Interviewer: The target is a bacterial CENP-V/GFA domain-containing protein, or possibly one domain of it: MTIDTTGKYWVGTHPLDIKAYLRAYVEGMPISAFRLAQCSCSSVDFRVEADADEGCVRRSCARCSTAHFVCDSEEYSAEAELKPWRCKCRSDQANIGVGFSLHDSGDVRWLYVGLRCRKCGTLGCIADWQVKYAPSGHLQDAV

The starting minibinder has 65 residues: QRITFEELLERSIERFEKSLEEAGNPTPEQVEAIIEKRADRFSRRFPRPAEIAIKRLQRFYQLLQ

This is the structural model for those sequences.
């Protein structure tokens, strides 16, 4: 697993490169936990819709089409204006990984939704938001 | 790169306007509830008290009157 940082955009060769990307990119709140999104059918490839302003991300499995709102996104989906994500290389498929900044209690303070383009490997953060309620540690299992 | 406080506030005002239109002719109590909801959504994105967003949305609503 290595990230190529020599170009304008960072490029990963493996889905787990999202973790290293998020740790390098995020300022101020250390990421201490990470989860790679995986469909119940075992695929790690998704089409993604997001409303970054509301903090809402929905993944649809590229293999079986099963949809899932990332973490606590569904609670905020009624007023969300979800827009499909597409890479600059025009691919609409990505790996998804979520980085978590945790309180000492294990509750989530902040989460960061990272993508790796399935086609060209371009890394990015599509959305991030604060979690202000507790308990919230279970969000690590809802990626 | 990351959205600024003022950029997000501007977008929150736009969503507040849409919520007012959808409510039609809301009562003062309904307007307060919409303001509180939008302020909560705003504070989810920035580590600032919801009270700041509440005051900005209340000021905006007063200007619409």

What is the site like?

Designer: It is largely acidic. The binder's first two helices present arginines and lysines to the target's Asp51, Asp53, Glu54, Asp72, Glu79, Glu81 and Asp128, with target Tyr76, Trp110 and Trp129 offering aromatic surface. All structures and binding changes here are computed, not measured.

Interviewer: Take Q1Y/R2M/I3Y/L8Y. Binder Gln1 rests on target Tyr25, Arg2 pairs with target Asp128, and Ile3 grazes target Asp53 while Leu8 lies against it. Is this favourable?

Designer: No, it is predicted to be unfavourable, with no reliable pose. Losing a salt bridge and adding bulky rings could both hurt.

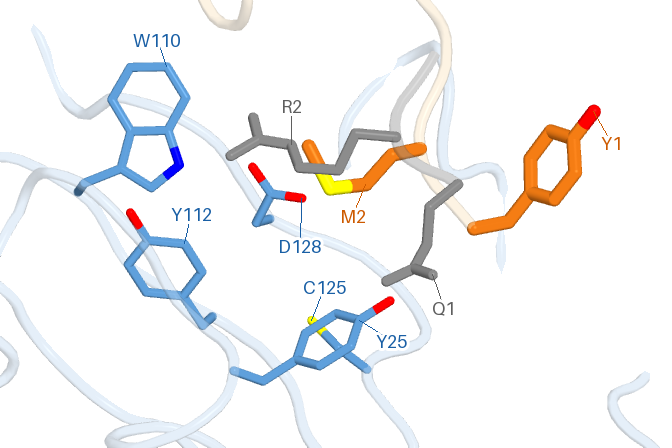
Q1Y/R2M on the parent's pose near target Tyr25, Trp110 and Asp128, with old side chains gray, new ones orange and target residues blue. Throughout, dashed lines are the polar contacts of just the one model drawn; the discussion ignores those that don't recur across predictions.

Interviewer: R2P/L8M/R15P/K18M also reaches Arg15, which pairs with target Asp51, Asp53 and Glu54, and Lys18, which pairs with target Glu81. Should I expect binding to change?

Designer: Yes, for the worse in the model, and the pose is uncertain. Several positive charges go, and proline may disrupt the first helix.

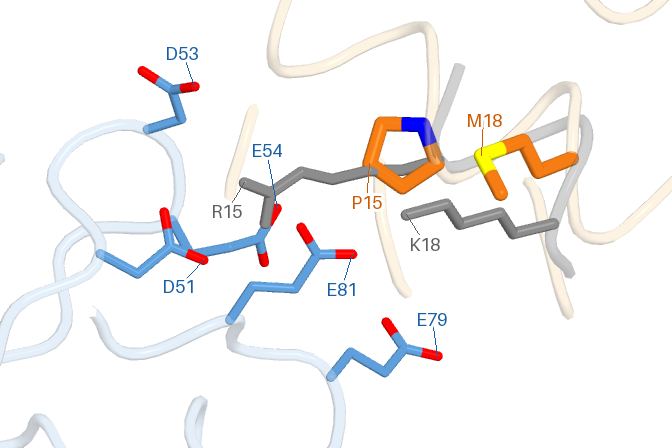
R15P/K18M on the parent's pose, near target Asp51, Asp53, Glu54 and Glu81.

Interviewer: In R15A/K37N/R38H/R44Y, Arg15 goes along with Lys37 and Arg38, both partners of target Glu79. So does Arg44, which pairs with target Asp72, lies against Tyr76 and Trp129, and hydrogen-bonds to the target's backbone. Stronger or weaker?

Designer: Predicted to be much weaker, without a dependable pose. Stripping so much charge probably spoils the match to this acidic surface, though no single replacement can be blamed.

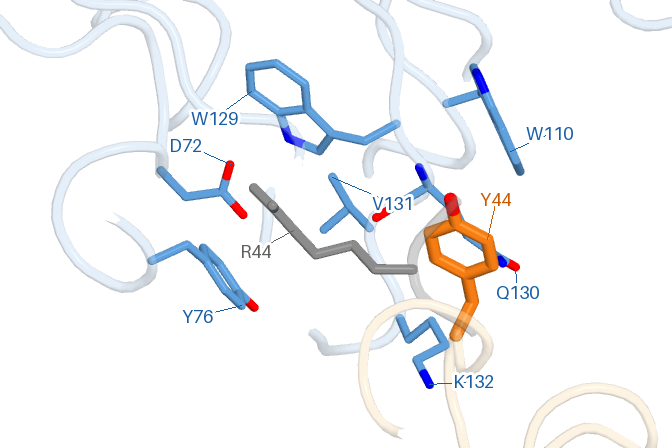
R44Y on the parent's pose, near target Asp72, Tyr76, Trp129 and Gln130.

Interviewer: Should K37E be avoided? Lys37, on the second helix, lies against target Glu79 in a salt bridge.

Designer: Yes, predicted binding drops and the placement becomes uncertain. The likely cause is repulsion between the glutamates.

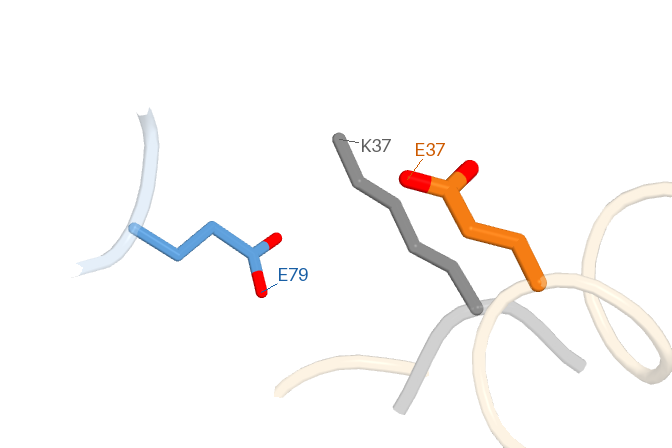
K37E beside target Glu79.

Interviewer: Is K37R, at that same partner of target Glu79, favourable?

Designer: Yes, the model favours it, and it becomes the parent sequence. Arg37 keeps the salt bridge, and binder Ser19 gains a hydrogen bond to Glu79. Arginine's broader charged group may meet the acid more easily.

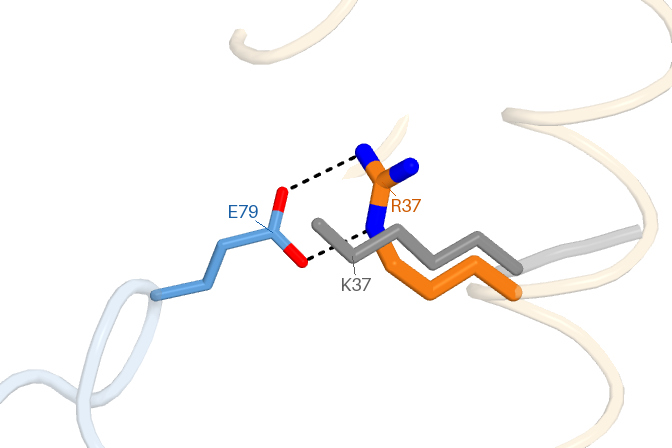
K37R beside target Glu79.

Interviewer: L8H/S19K/R38K/R45K replaces Leu8 by target Asp53, Ser19 by Glu79, and Arg38 between Glu54 and Glu79. It also replaces Arg45, which pairs with target Asp128 and hydrogen-bonds to the backbone of Ala52 and Asp128. Does binding stay intact?

Designer: It is predicted to fall sharply, with no trustworthy pose. Positive charge alone seems insufficient. Lysine may not reproduce arginine's spread of hydrogen bonds, but the other replacements could contribute.

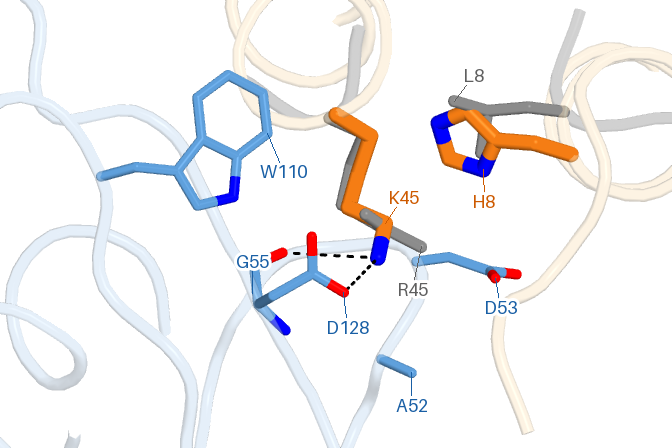
R45K/L8H near target Ala52, Asp53 and Asp128.

Interviewer: R15Q/R38E changes the arginines that share target Glu54. Is that mutant stronger or weaker?

Designer: Far weaker by prediction, and its position is unresolved. Neutralising one charge and reversing the other probably leaves acids facing each other.

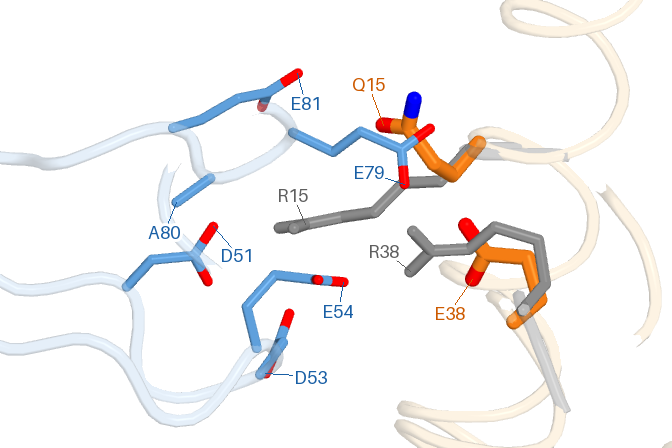
R15Q/R38E on the parent's pose, near target Asp51, Glu54 and Glu79.

Interviewer: Should I avoid I3P/R41H? Ile3 only brushes target Asp53, while Arg41 pairs with target Glu54 and lies against Tyr76.

Designer: No, it boosts predicted binding and is carried forward. Pro3 still just brushes Asp53. His41 hydrogen-bonds to Glu54 and fits against it, Tyr76 and Glu79. Binder Arg15, Arg37 and Phe46 gain hydrogen bonds involving the backbone, although Arg15 loses target Asp53, and Ser19 and Arg38 lose Glu79. The compact ring may fit better, or proline may steady the opening loop.

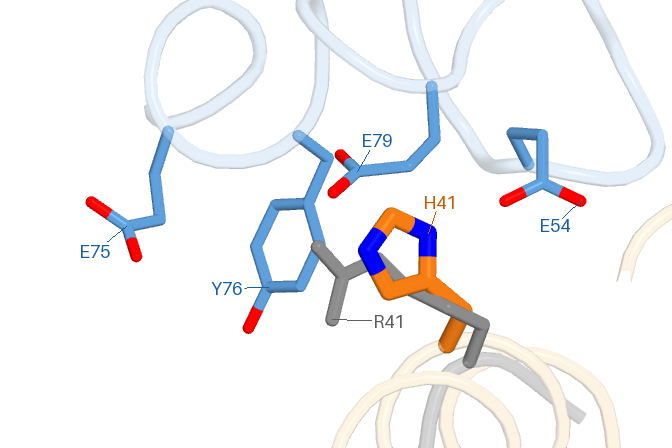
R41H among target Glu54, Glu75, Tyr76 and Glu79.

Interviewer: Is R2K/S19L favourable? Arg2 pairs with target Asp128, and Ser19 now has no lasting contact.

Designer: It is neutral in the model, so the parent sequence stays. Lys2 keeps the salt bridge and Leu19 rests on target Glu79. Binder Arg38 regains Glu79 while Arg37 loses its bond to the target's Glu75 backbone, so the effects may cancel.

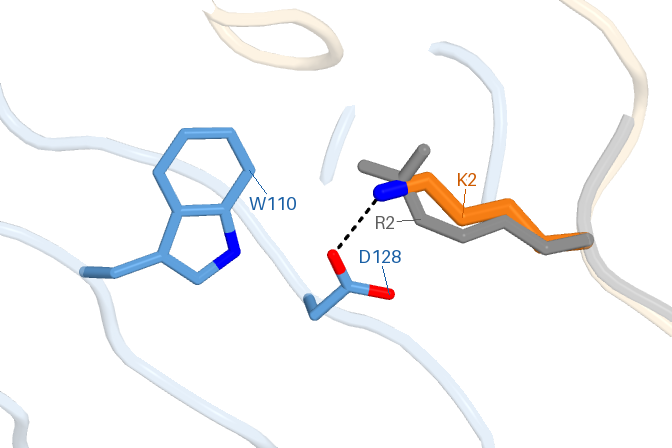
R2K near target Trp110 and Asp128.

Interviewer: Ile34, on the second helix, makes no steady contact. Should I expect I34L to change binding?

Designer: Expect it to stay about the same, and the replacement is not kept. Leu34 is also off the interface, which probably explains the tolerance, though binder Arg15 loses its bond to the target's Glu79 backbone.

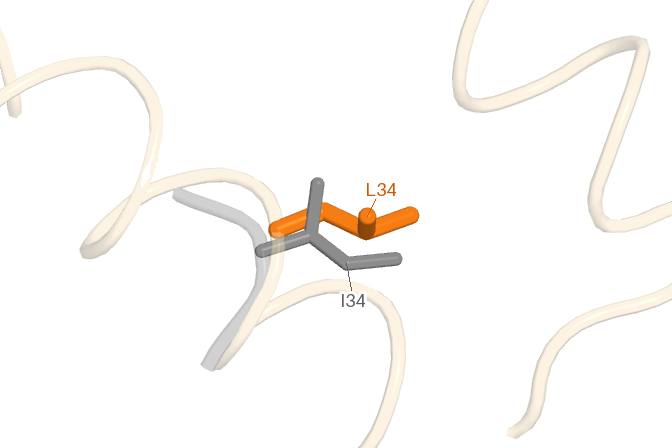
I34L, with no target residue close enough to draw.

Interviewer: With L8N/F46I, Leu8 starts against target Asp53 and Phe46 has a backbone hydrogen bond with target Gln130. Stronger or weaker?

Designer: Much weaker, as computed. Asn8 loses its contact and Ile46 only skims Gln130, even though binder Arg11 and Arg15 gain contact with Asp53. The original hydrophobic side chains may help hold the binding face in shape.

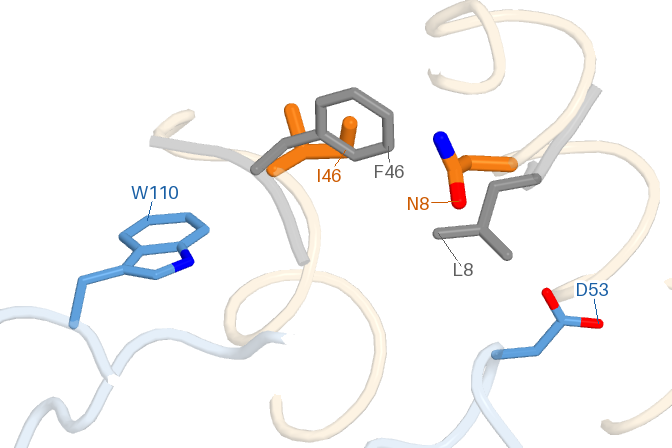
F46I/L8N near target Asp53 and Trp110.

Interviewer: Should H41R/S43L be avoided? His41 sits among target Glu54, Tyr76 and Glu79, and Ser43 hydrogen-bonds to target Gln130 and Lys132.

Designer: Yes, predicted binding drops steeply. Arg41 restores the Glu54 salt bridge but loses Glu79. Leu43 keeps the backbone bond with Gln130 but loses Lys132, presumably for lack of a hydroxyl. Neighbouring contacts shift too, and either replacement could be responsible.

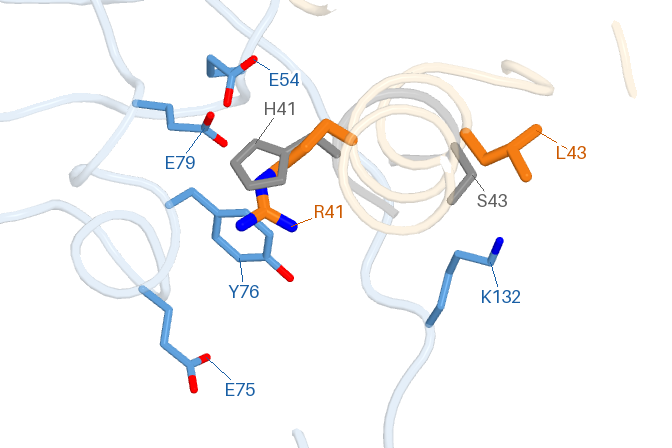
H41R/S43L near target Glu54, Tyr76, Glu79 and Lys132.

Interviewer: Is R45Q favourable? Arg45 lies against target Asp53, pairs with Asp128 and bonds to the target's backbone.

Designer: No, it is strongly unfavourable in the prediction, with no convincing pose. This replacement stands alone, so the loss belongs to position 45. Glutamine is shorter and uncharged, and probably cannot span target Ala52 and Asp128 as arginine does.

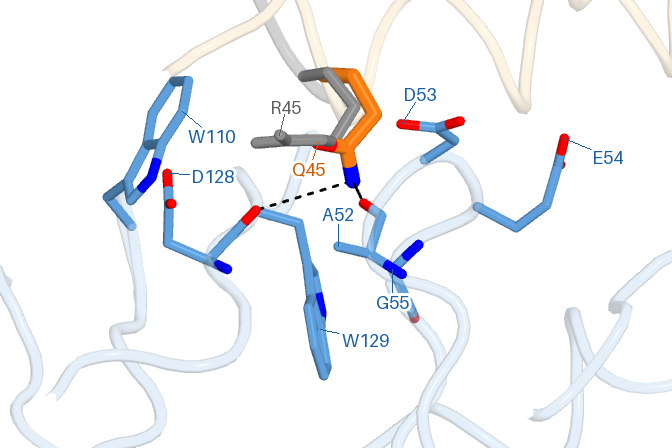
R45Q near target Ala52, Asp53 and Asp128.

Interviewer: L9M/E22K alters first-helix residues with no steady target contact. Does it leave binding intact?

Designer: It changes predicted binding for the better and becomes the parent sequence. Neither new residue makes a lasting contact, so the interface does not explain it. A more positive binder may attract the acidic site from a distance.

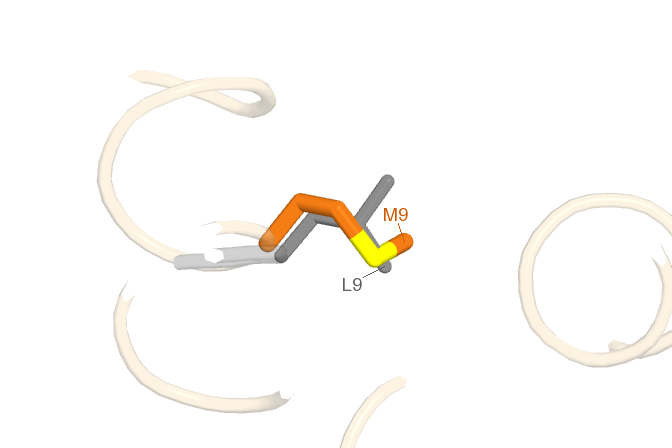
L9M, with no target residue close enough to draw.

Interviewer: In E32Q/A50E, Glu32 is off the interface and Ala50, on the third helix, grazes target Lys132. Stronger or weaker?

Designer: Predicted to be far weaker. Neither new residue holds a contact, although binder Glu51 gains a salt bridge with target Arg109 and binder Arg11 meets Asp53. Position 50 may have little room, but the contacts leave the cause unclear.

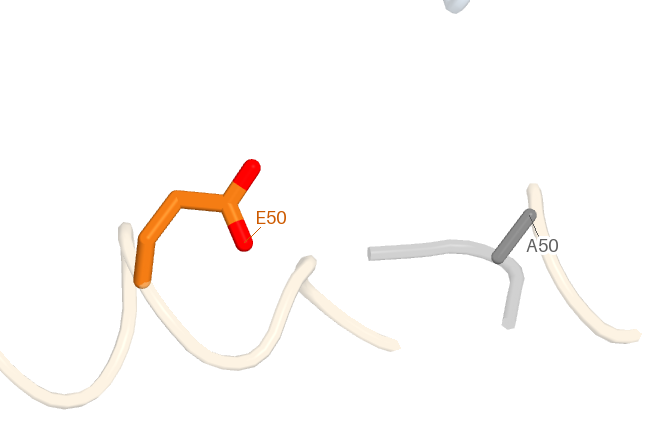
A50E, with the old binder laid onto the new pose and no target residue close enough to draw.

Interviewer: Should R2I/A50V be avoided? Arg2 pairs with target Asp128, and Ala50 is just within reach of target Lys132.

Designer: Yes, computed binding falls a long way. Both contacts disappear, while binder Arg11 settles against target Asp53. Isoleucine cannot form the salt bridge, and valine may again crowd position 50.

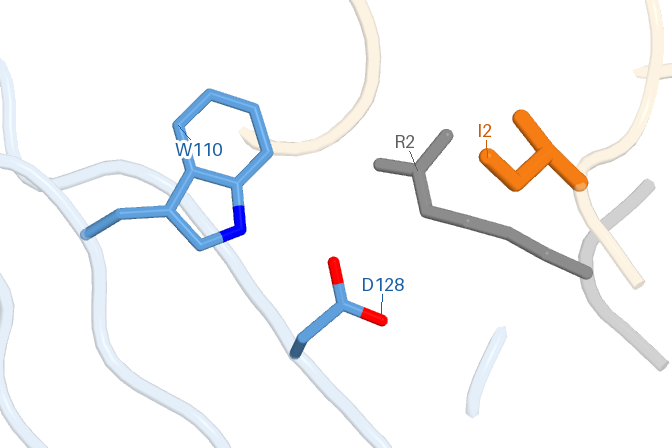
R2I near target Trp110 and Asp128.

Interviewer: Is R2K/S12N/I13K/S19L favourable? Arg2 pairs with target Asp128, Ser19 brushes target Glu79, and Ser12 and Ile13 have no steady contact.

Designer: Yes, it is predicted to be favourable and is carried forward. Lys2 holds Asp128 and Leu19 rests on Glu79, while binder His41 loses a hydrogen bond to Glu79. Since R2K/S19L is neutral in an earlier parent, Asn12 or Lys13 may supply the gain, perhaps through added charge, though neither contacts the target steadily.

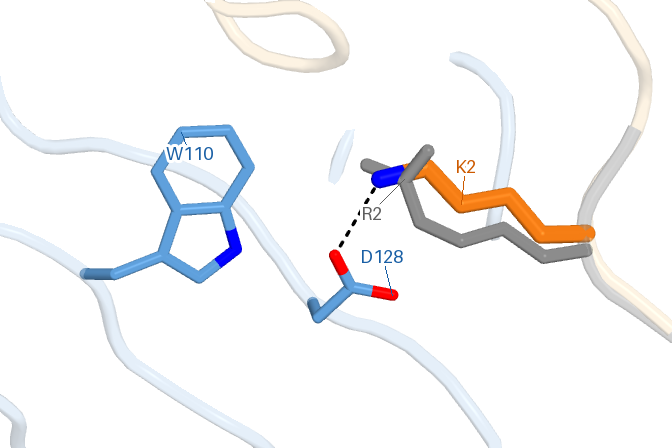
R2K near target Trp110 and Asp128.

Interviewer: Gln1 now has no lasting contact. Should I expect Q1N to change binding?

Designer: Predicted binding is essentially unchanged, so the parent sequence stays. Asn1 makes no steady contact either, as might be expected of a similar residue at a free chain end.

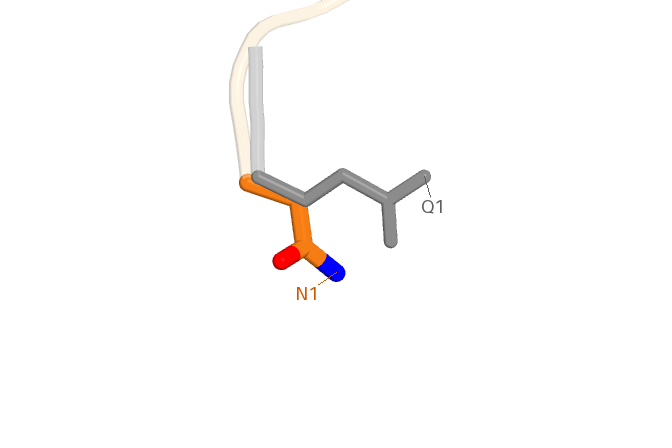
Q1N, with no target residue close enough to draw.

Interviewer: Which design is best overall?

Designer: The one carrying R2K/I3P/L9M/S12N/I13K/S19L/E22K/K37R/R41H. It is predicted to bind far better than the start, with a confidently modelled interface: QKPTFEELMERNKERFEKLLEKAGNPTPEQVEAIIERRADHFSRRFPRPAEIAIKRLQRFYQLLQ

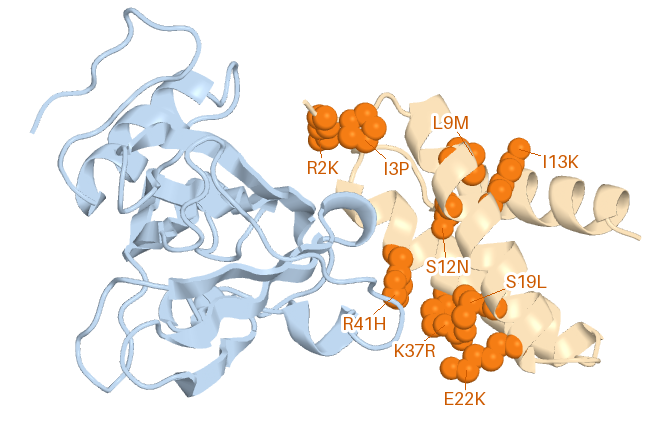
The final complex, with the target pale blue, the binder pale orange and side chains that differ from the start as orange spheres.

Interviewer: What does this target want from a binder?

Designer: The predictions favour a positive face with arginine in particular places. The clearest cases are binder Arg45, reaching target Asp128 and the nearby backbone, and Arg37, facing target Glu79. Binder Arg15, Arg38 and Arg44 engage the other acids, with Arg44 also lying against target Tyr76 and Trp129, though these only change in groups. Position 2 takes lysine or arginine for target Asp128, and binder Arg11 and Lys18 meet target Asp53 and Glu81.

Around those charges, the favoured binder has compact His41 by target Tyr76, a hydroxyl at 43 for target Lys132, hydrophobic Leu8, Leu19 and Phe46, and Pro47 against target Trp110. The predictions argue against acids at 37 or 38, against removing the central arginines and, more tentatively, against anything larger than alanine at 50.